# Nanobody design against a DUF7739 domain-containing protein

The binder covers a surface where helices meet an exposed strand on the target, a DUF7739 domain-containing protein from Actinomycetes. All structures and binding effects here are model predictions, and experiments might show otherwise.

Target sequence: MSWTISNGTTEIRRSYSSIDYLGQQIARVLKGSDWRTVSPLFARRTDCYFDVSPRDAGRMASSLRKAAGHRLMPPDWAKLAAELANAAQCAAASRQPWEWR

Starting nanobody: DVQLVESGGGLVQAGGSLRLSCAASGFTLRTYYMYWGRQAPGKGREWVSGIHAYVDLKAYAKSVKGRFTISRDNAKNTLYLQMNNLKPEDTALYYCARSLNWLSRDVYWGQGTQVTVSS

Modelled complex:
Amino acid sequence: MSWTISNGTTEIRRSYSSIDYLGQQIARVLKGSDWRTVSPLFARRTDCYFDVSPRDAGRMASSLRKAAGHRLMPPDWAKLAAELANAAQCAAASRQPWEWR
Amino acid sequence: DVQLVESGGGLVQAGGSLRLSCAASGFTLRTYYMYWGRQAPGKGREWVSGIHAYVDLKAYAKSVKGRFTISRDNAKNTLYLQMNNLKPEDTALYYCARSLNWLSRDVYWGQGTQVTVSS
């Protein structure tokens, strides 16, 4: 099973297990409010879809980019975090919901 | 004294729309994860939609995505479910619920409001 993550113009497709692993890596490097801001992305429910508002997608993009730049973040996971940050930022900039299906 | 009171149910023809309300008292709605669930006769309770406590993240069961929209009005301490393009299989007793944990099954349920969709 995989997520299809869309900002209305581009899509990212990643397996559920890859996203779960990313969440584990981010949790190790983010503190306090930054982790709380992005953690909802990694608390999935079977058989549901979710949308994030453009404003909160922009907040999540900032926190994802902090994780991607953290010195303890493994390079492959840093790259995925940056890709998600870019996608969330595009959703915010275009005032489109950030959709995870 | 915590209370969740659902309203807005009724009889509607297929393709129609209804807006359900859930008036919360005894707590501040915006500090909890809020859900809608439903139960058709002779079936178990089904999770329908949820809204996250501190980010604007809205989740939907696949069967209702694109037709239902969850929202809340924090000033009125009220949760809403806008239901469009209703189908006979949407017929159920609809409940709102609150929880301290996202997607938890340990929730406080209201008494429900009946929605009946005729073909």

Numbering is sequential along each chain and follows no antibody scheme. In the starting design, the binder's D56, K58 and Y60 form backbone hydrogen bonds with the target's S53, D51 and Y49. Beside them, H52, V55 and L57 of CDR2 gather around target P40, while L103 of CDR3 rests on target R45. Each round mutates the running best, initially this design, and is judged against it.

Round 1. In silico, L57->H should sharply lower affinity for the target. The binder's leucine sits between helix and strand, against target P40, F50 and V52, and with histidine the model finds no reliable binding position. A polar ring is probably a poor match for this hydrophobic patch.

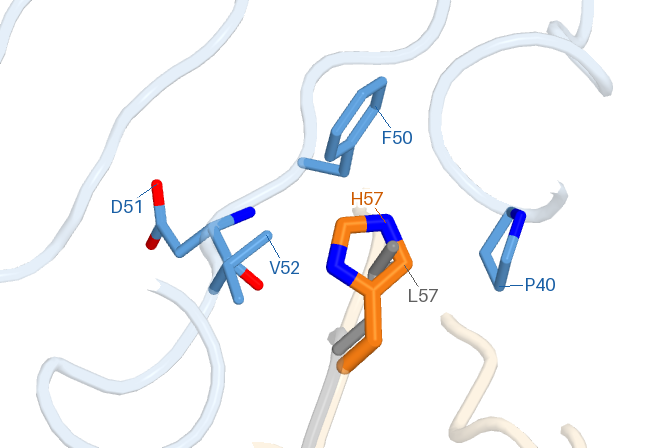
L57->H laid onto the earlier design's pose, with the old side chain gray, the new one orange and target P40, F50, D51 and V52 blue. Each close-up shows one of several predicted models, with close polar atoms joined by dashes; the text follows the consensus of the predictions, so the two can differ.

Round 2. V55->Y in the binder is expected to lower affinity greatly. The valine touches target P40 and M60, whereas the tyrosine variant cannot be placed with confidence. The likely reason is that this spot against the helices suits a compact, nonpolar side chain.

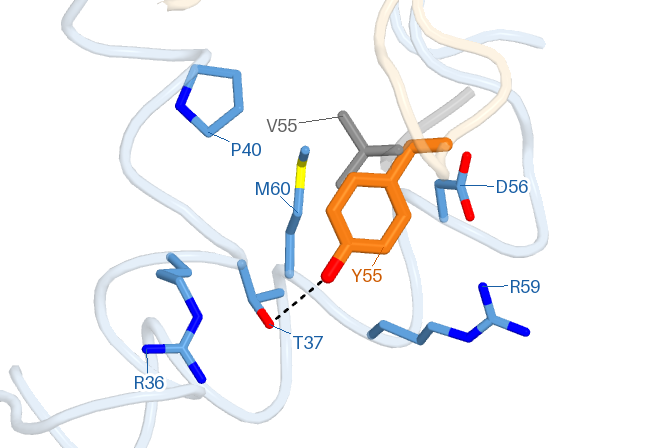
V55->Y beside target T37, P40 and M60.

Round 3. For binding to the target, K58->R is predicted to be beneficial, and it enters the running best. Both lysine and arginine at this CDR2 position pair with target D51 through the backbone, so the contacts do not explain the gain. Arginine keeps a positive charge near that aspartate and may complement it better.

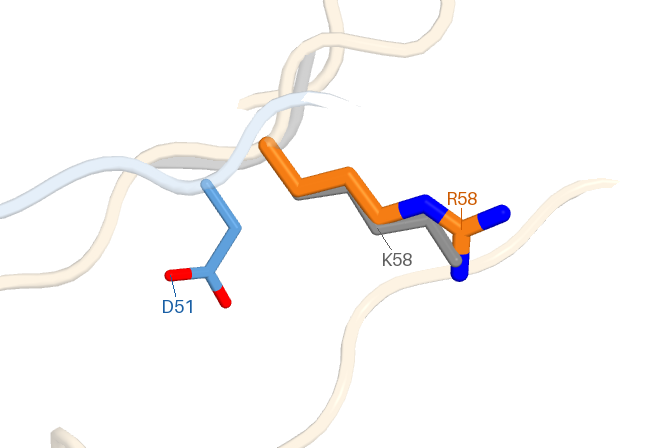
K58->R next to target D51.

Round 4. The Y54->P/L57->K/W102->L variant is modelled to bind far worse. Proline gives up the contact that binder Y54 makes with target R36. The new lysine still lies against target P40, F50 and V52, adding a hydrogen bond to the P40 backbone, and L102 in CDR3 settles on target A43, which tryptophan only grazes. The binder also shifts, and its L103 leaves target R45. A charge in the hydrophobic patch and a proline constraining CDR2 are both plausible costs.

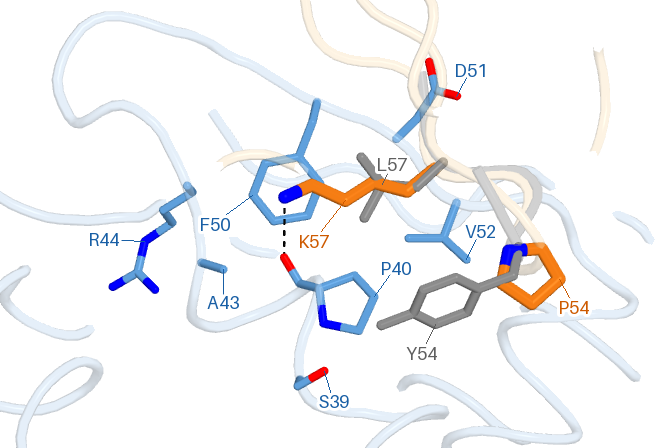
L57->K and Y54->P, with target P40, F50 and V52.

Round 5. Mutant T31->D/H52->S has its predicted binding roughly preserved, and the running best stands. Position 31 in CDR1 makes no lasting target contact either way, and serine touches target P40 as histidine does, suggesting that the ring is dispensable. Elsewhere, binder V55 gains target T37, but packing against target S53, D47 and R45 is lost, and binder R30 and D56 approach like charges on the target.

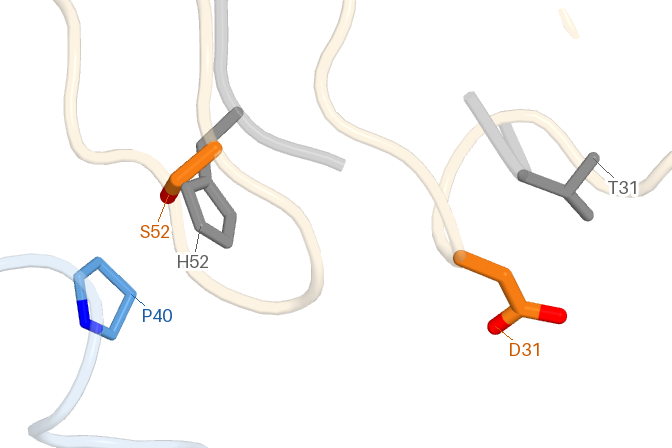
H52->S and T31->D, with target P40.

Round 6. With H52->Y/A59->L installed, the nanobody is predicted to prove an inferior binder. Tyrosine keeps the contact with target P40 and hydrogen-bonds to target R45. Leucine presses on target R45 and F50, where alanine only brushes the strand. Binder R58 gains a salt bridge to target D51 and binder W102 reaches R45, but binder Y54 and L103 lose their partners, and the D56 residues of the two chains draw close. The added bulk may win local contacts at the expense of the wider fit.

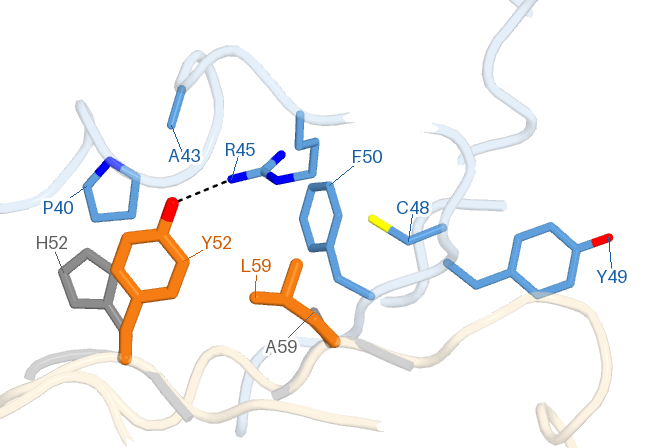
A59->L and H52->Y near target P40, R45 and F50.

Round 7. In silico, L103->W should not appreciably alter affinity, and it is not carried forward. The larger CDR3 side chain stays on target R45 and also reaches target C48. There appears to be room for an aromatic ring here, although this extra contact brings no clear benefit.

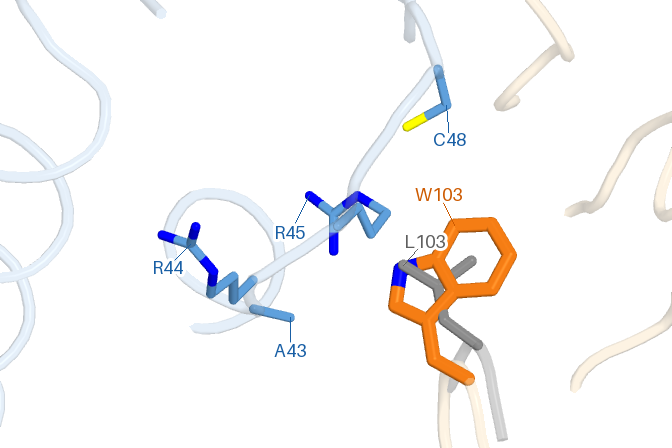
L103->W beside target R45 and C48.

Round 8. L57->H, now in the binder carrying R58, is expected to lower affinity steeply. As in round 1, leucine's packing against target P40, F50 and V52 gives way to an uncertain placement. The neighboring arginine evidently does not compensate.

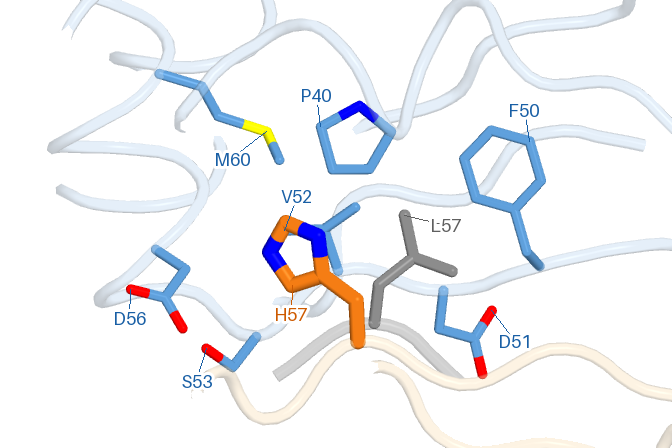
L57->H overlaid on the earlier design's pose, among target P40, F50, V52 and M60.

Round 9. For binding to the target, V55->N is computed to be very harmful. Valine's contacts with target P40 and M60 are nonpolar, and the asparagine variant yields no dependable complex. Since asparagine is close to valine in size, this result and round 2 suggest that the position needs hydrophobic character as well as a compact shape.

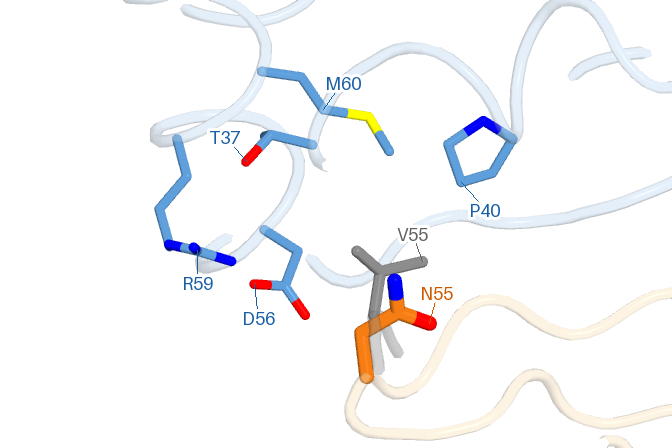
V55->N laid onto the earlier design's pose, near target T37, P40 and M60.

Round 10. The Y54->F/L57->Y variant is predicted to bind much worse, and its position on the target is unresolved. The first mutation removes only a hydroxyl from the ring lying on target R36. The second brings a large ring with a polar tip to target P40, F50 and V52. The histidine results make binder position 57 the stronger suspect, but this pair does not isolate it.

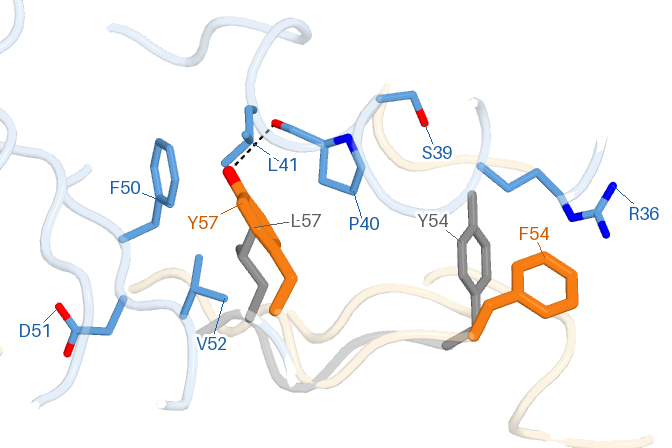
L57->Y and Y54->F, with target R36, P40, F50 and V52.

Round 11. Mutant D56->N/R58->D has greatly diminished binding in the model, with no trustworthy placement. The original binder residues hydrogen-bond to the backbone of target S53 and D51, which other side chains could do in principle. However, aspartate at binder position 58 would face the acidic target D51, so repulsion may contribute.

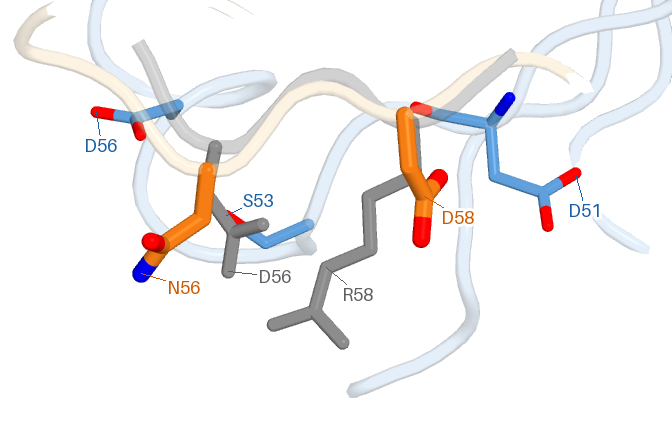
D56->N and R58->D superposed on the earlier design's pose, with target D51, S53 and D56.

Round 12. With H52->V/V55->Y/R58->Y installed, the nanobody is expected to prove a far inferior binder. Two residues touching target P40 change along with the one paired to target D51, and no convincing complex emerges. V55->Y is damaging alone in round 2 and could be enough here, so little can be said about the other two mutations.

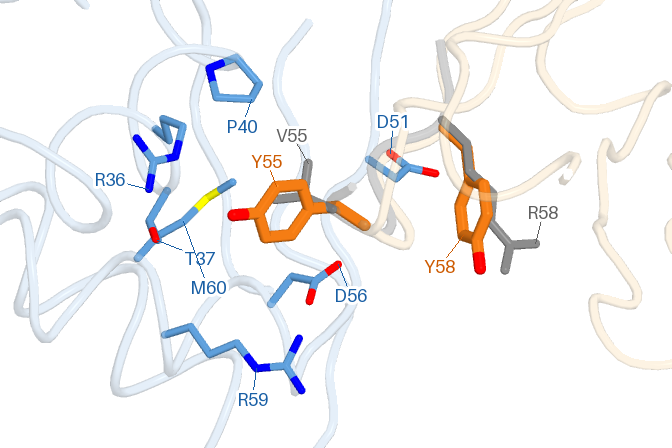
V55->Y and R58->Y, with target P40, D51 and M60.

Round 13. In silico, L57->F should lower affinity substantially. Phenylalanine keeps leucine's contacts with target P40, F50 and V52 and adds target L41, while binder R58 forms a salt bridge with target D51. The only evident liability is that binder D56 moves near the like charge of target D56, so the contacts hardly account for a loss this large. Taken with the other substitutions at position 57, it suggests that leucine's shape matters as well as its hydrophobicity.

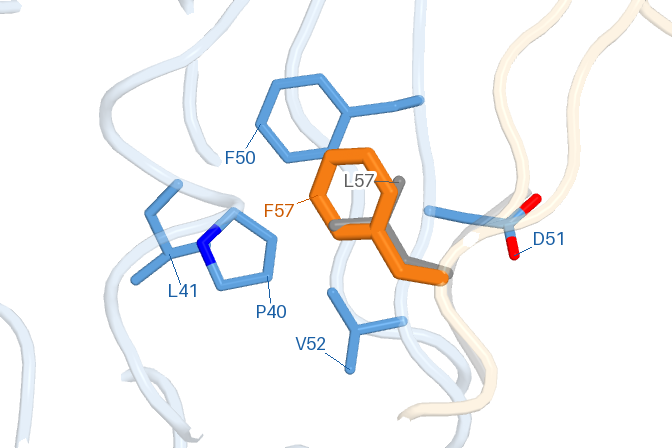
L57->F among target P40, L41, F50 and V52.

Round 14. L29->V/Y54->F/R58->T in the binder is expected to lower affinity severely, leaving the binding mode undefined. Beforehand, L29 in CDR1 has no stable target contact, Y54 lies on target R36 and R58 pairs with target D51. Losing the positive charge beside that aspartate may hurt, but Y54->F also features in round 10 and cannot be cleared.

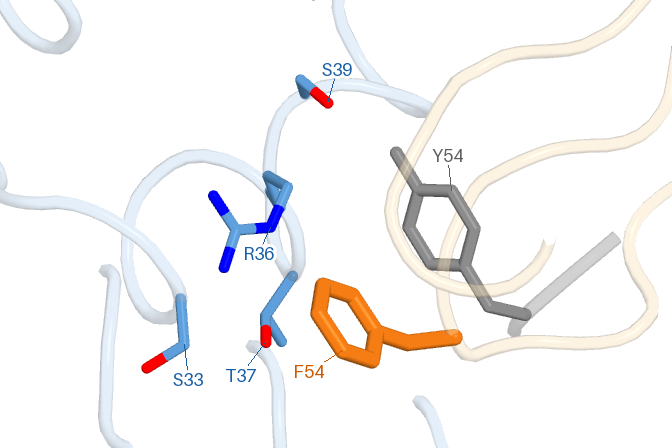
Y54->F near target S33, R36, T37 and S39.

Round 15. For binding to the target, H52->S/W102->E is predicted to be beneficial, and both mutations join R58 in the running best. Serine retains the contact with target P40. Where tryptophan only skims target A43, glutamate packs against it and forms a salt bridge with target R45. Binder L57 also reaches target L41, while binder L103 comes off R45. Because H52->S is part of a neutral pair in round 5, the new charge pairing is the likelier source of the gain, though W102->E is never tested alone.

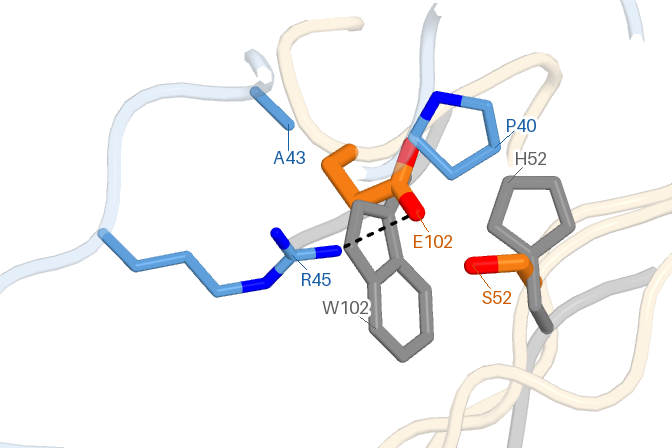
W102->E and H52->S, with target P40, A43 and R45.

Round 16. The S52->Y/Y54->P/R58->D variant is computed to bind far worse and has no well-defined position on the target. In the running best, binder R58 now makes a salt bridge to target D51 as well as its backbone bond, and aspartate would turn that attraction into repulsion. The other mutations add bulk at target P40 and remove the ring from target R36. Each has appeared in an unfavorable combination before, and their shares cannot be separated.

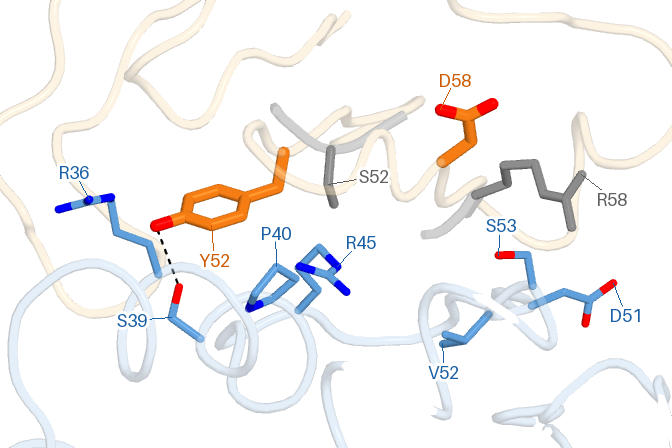
S52->Y and R58->D, with target P40, R45 and D51.

Round 17. Mutant V55->Y/L57->Y/R58->N shows strongly diminished predicted binding and cannot be reliably positioned. In the running best, V55 contacts target T37, P40 and D56, and L57 nestles among target P40, L41, F50 and V52. Two tyrosines probably crowd this region, while asparagine cannot keep the salt bridge to target D51.

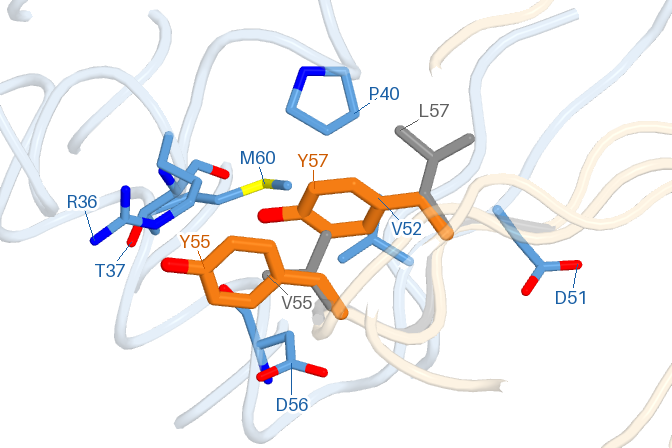
L57->Y and V55->Y laid onto the earlier design's pose, near target T37, P40, V52 and M60.

Round 18. With V55->Q installed, the nanobody is predicted to prove a much poorer binder. Valine fits against target T37, P40 and D56, but the longer, polar glutamine leaves the complex uncertain. Like tyrosine and asparagine, it points to a preference for a small hydrophobic residue.

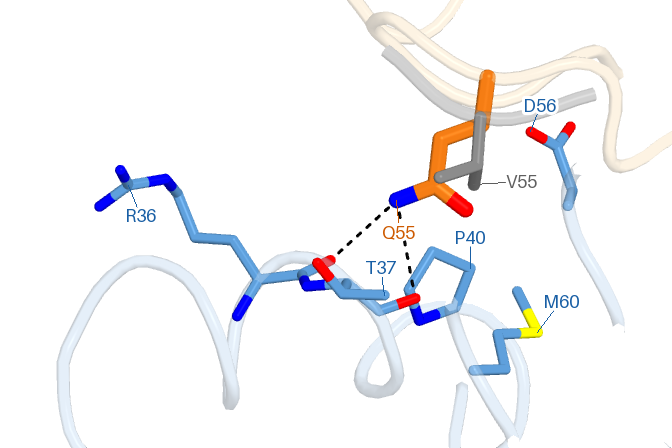
V55->Q beside target T37, P40, D56 and M60.

Round 19. In silico, R30->Y/L100->E/L103->F should raise affinity, and all three mutations are kept. Binder L103 has only a glancing contact with target R44 by this stage, whereas phenylalanine lies against target S39, F42 and A43 at the end of a helix. Binder positions 30 and 100 make no persistent contact before or after. Elsewhere, binder Y54 gains a backbone hydrogen bond to target R59, and binder A59 and E102 meet target R45 and P40 respectively. Binder V55 leaves P40, and binder K65 loses its salt bridge to target D51. The new aromatic packing is a plausible cause of the gain, but no variant isolates it.

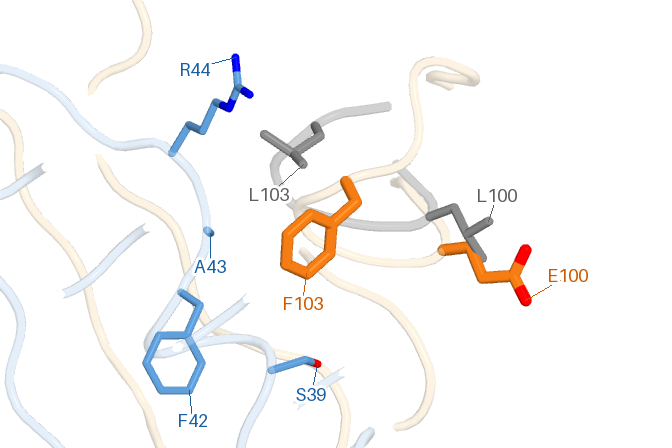
L103->F and L100->E, with target S39, F42, A43 and R44.

The best design overall comes from round 19. It carries R30->Y/H52->S/K58->R/L100->E/W102->E/L103->F, has a confidently modelled interface and is predicted to bind far better than the start.

Final sequence: DVQLVESGGGLVQAGGSLRLSCAASGFTLYTYYMYWGRQAPGKGREWVSGISAYVDLRAYAKSVKGRFTISRDNAKNTLYLQMNNLKPEDTALYYCARSENEFSRDVYWGQGTQVTVSS

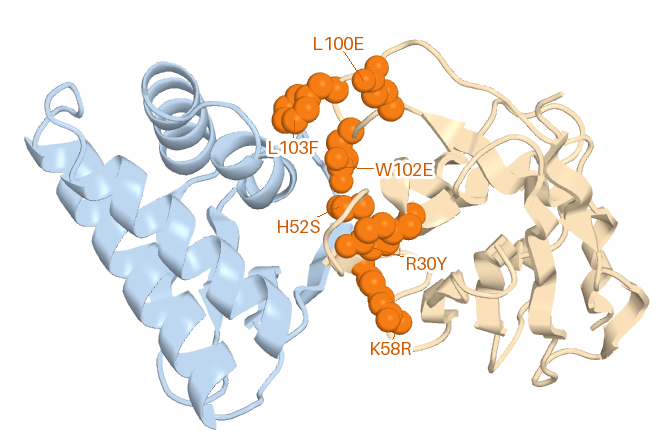
The whole final complex, with the target pale blue, the binder pale orange and the side chains that differ from the start as orange spheres.

The predictions favor a binder whose D56, R58 and Y60 pair through the backbone with target S53, D51 and Y49, with two aliphatic side chains alongside. These are valine at 55, against the target's helices, and leucine at 57, in the patch formed by target P40, L41, F50 and V52. Arginine is preferred to lysine at binder position 58, the only gain traced to a single mutation. Combined mutations lend more tentative support to a small residue at 52, tyrosine kept at 54 against target R36, glutamate at 102 facing target R45, and phenylalanine at 103 against target S39, F42 and A43.

The predictions argue against polar or bulky residues at binder position 55 and aromatic residues at 57, even one that adds contacts. Less certainly, they also disfavor lysine at 57, tyrosine at 52, proline at 54 and loss of the positive charge at 58.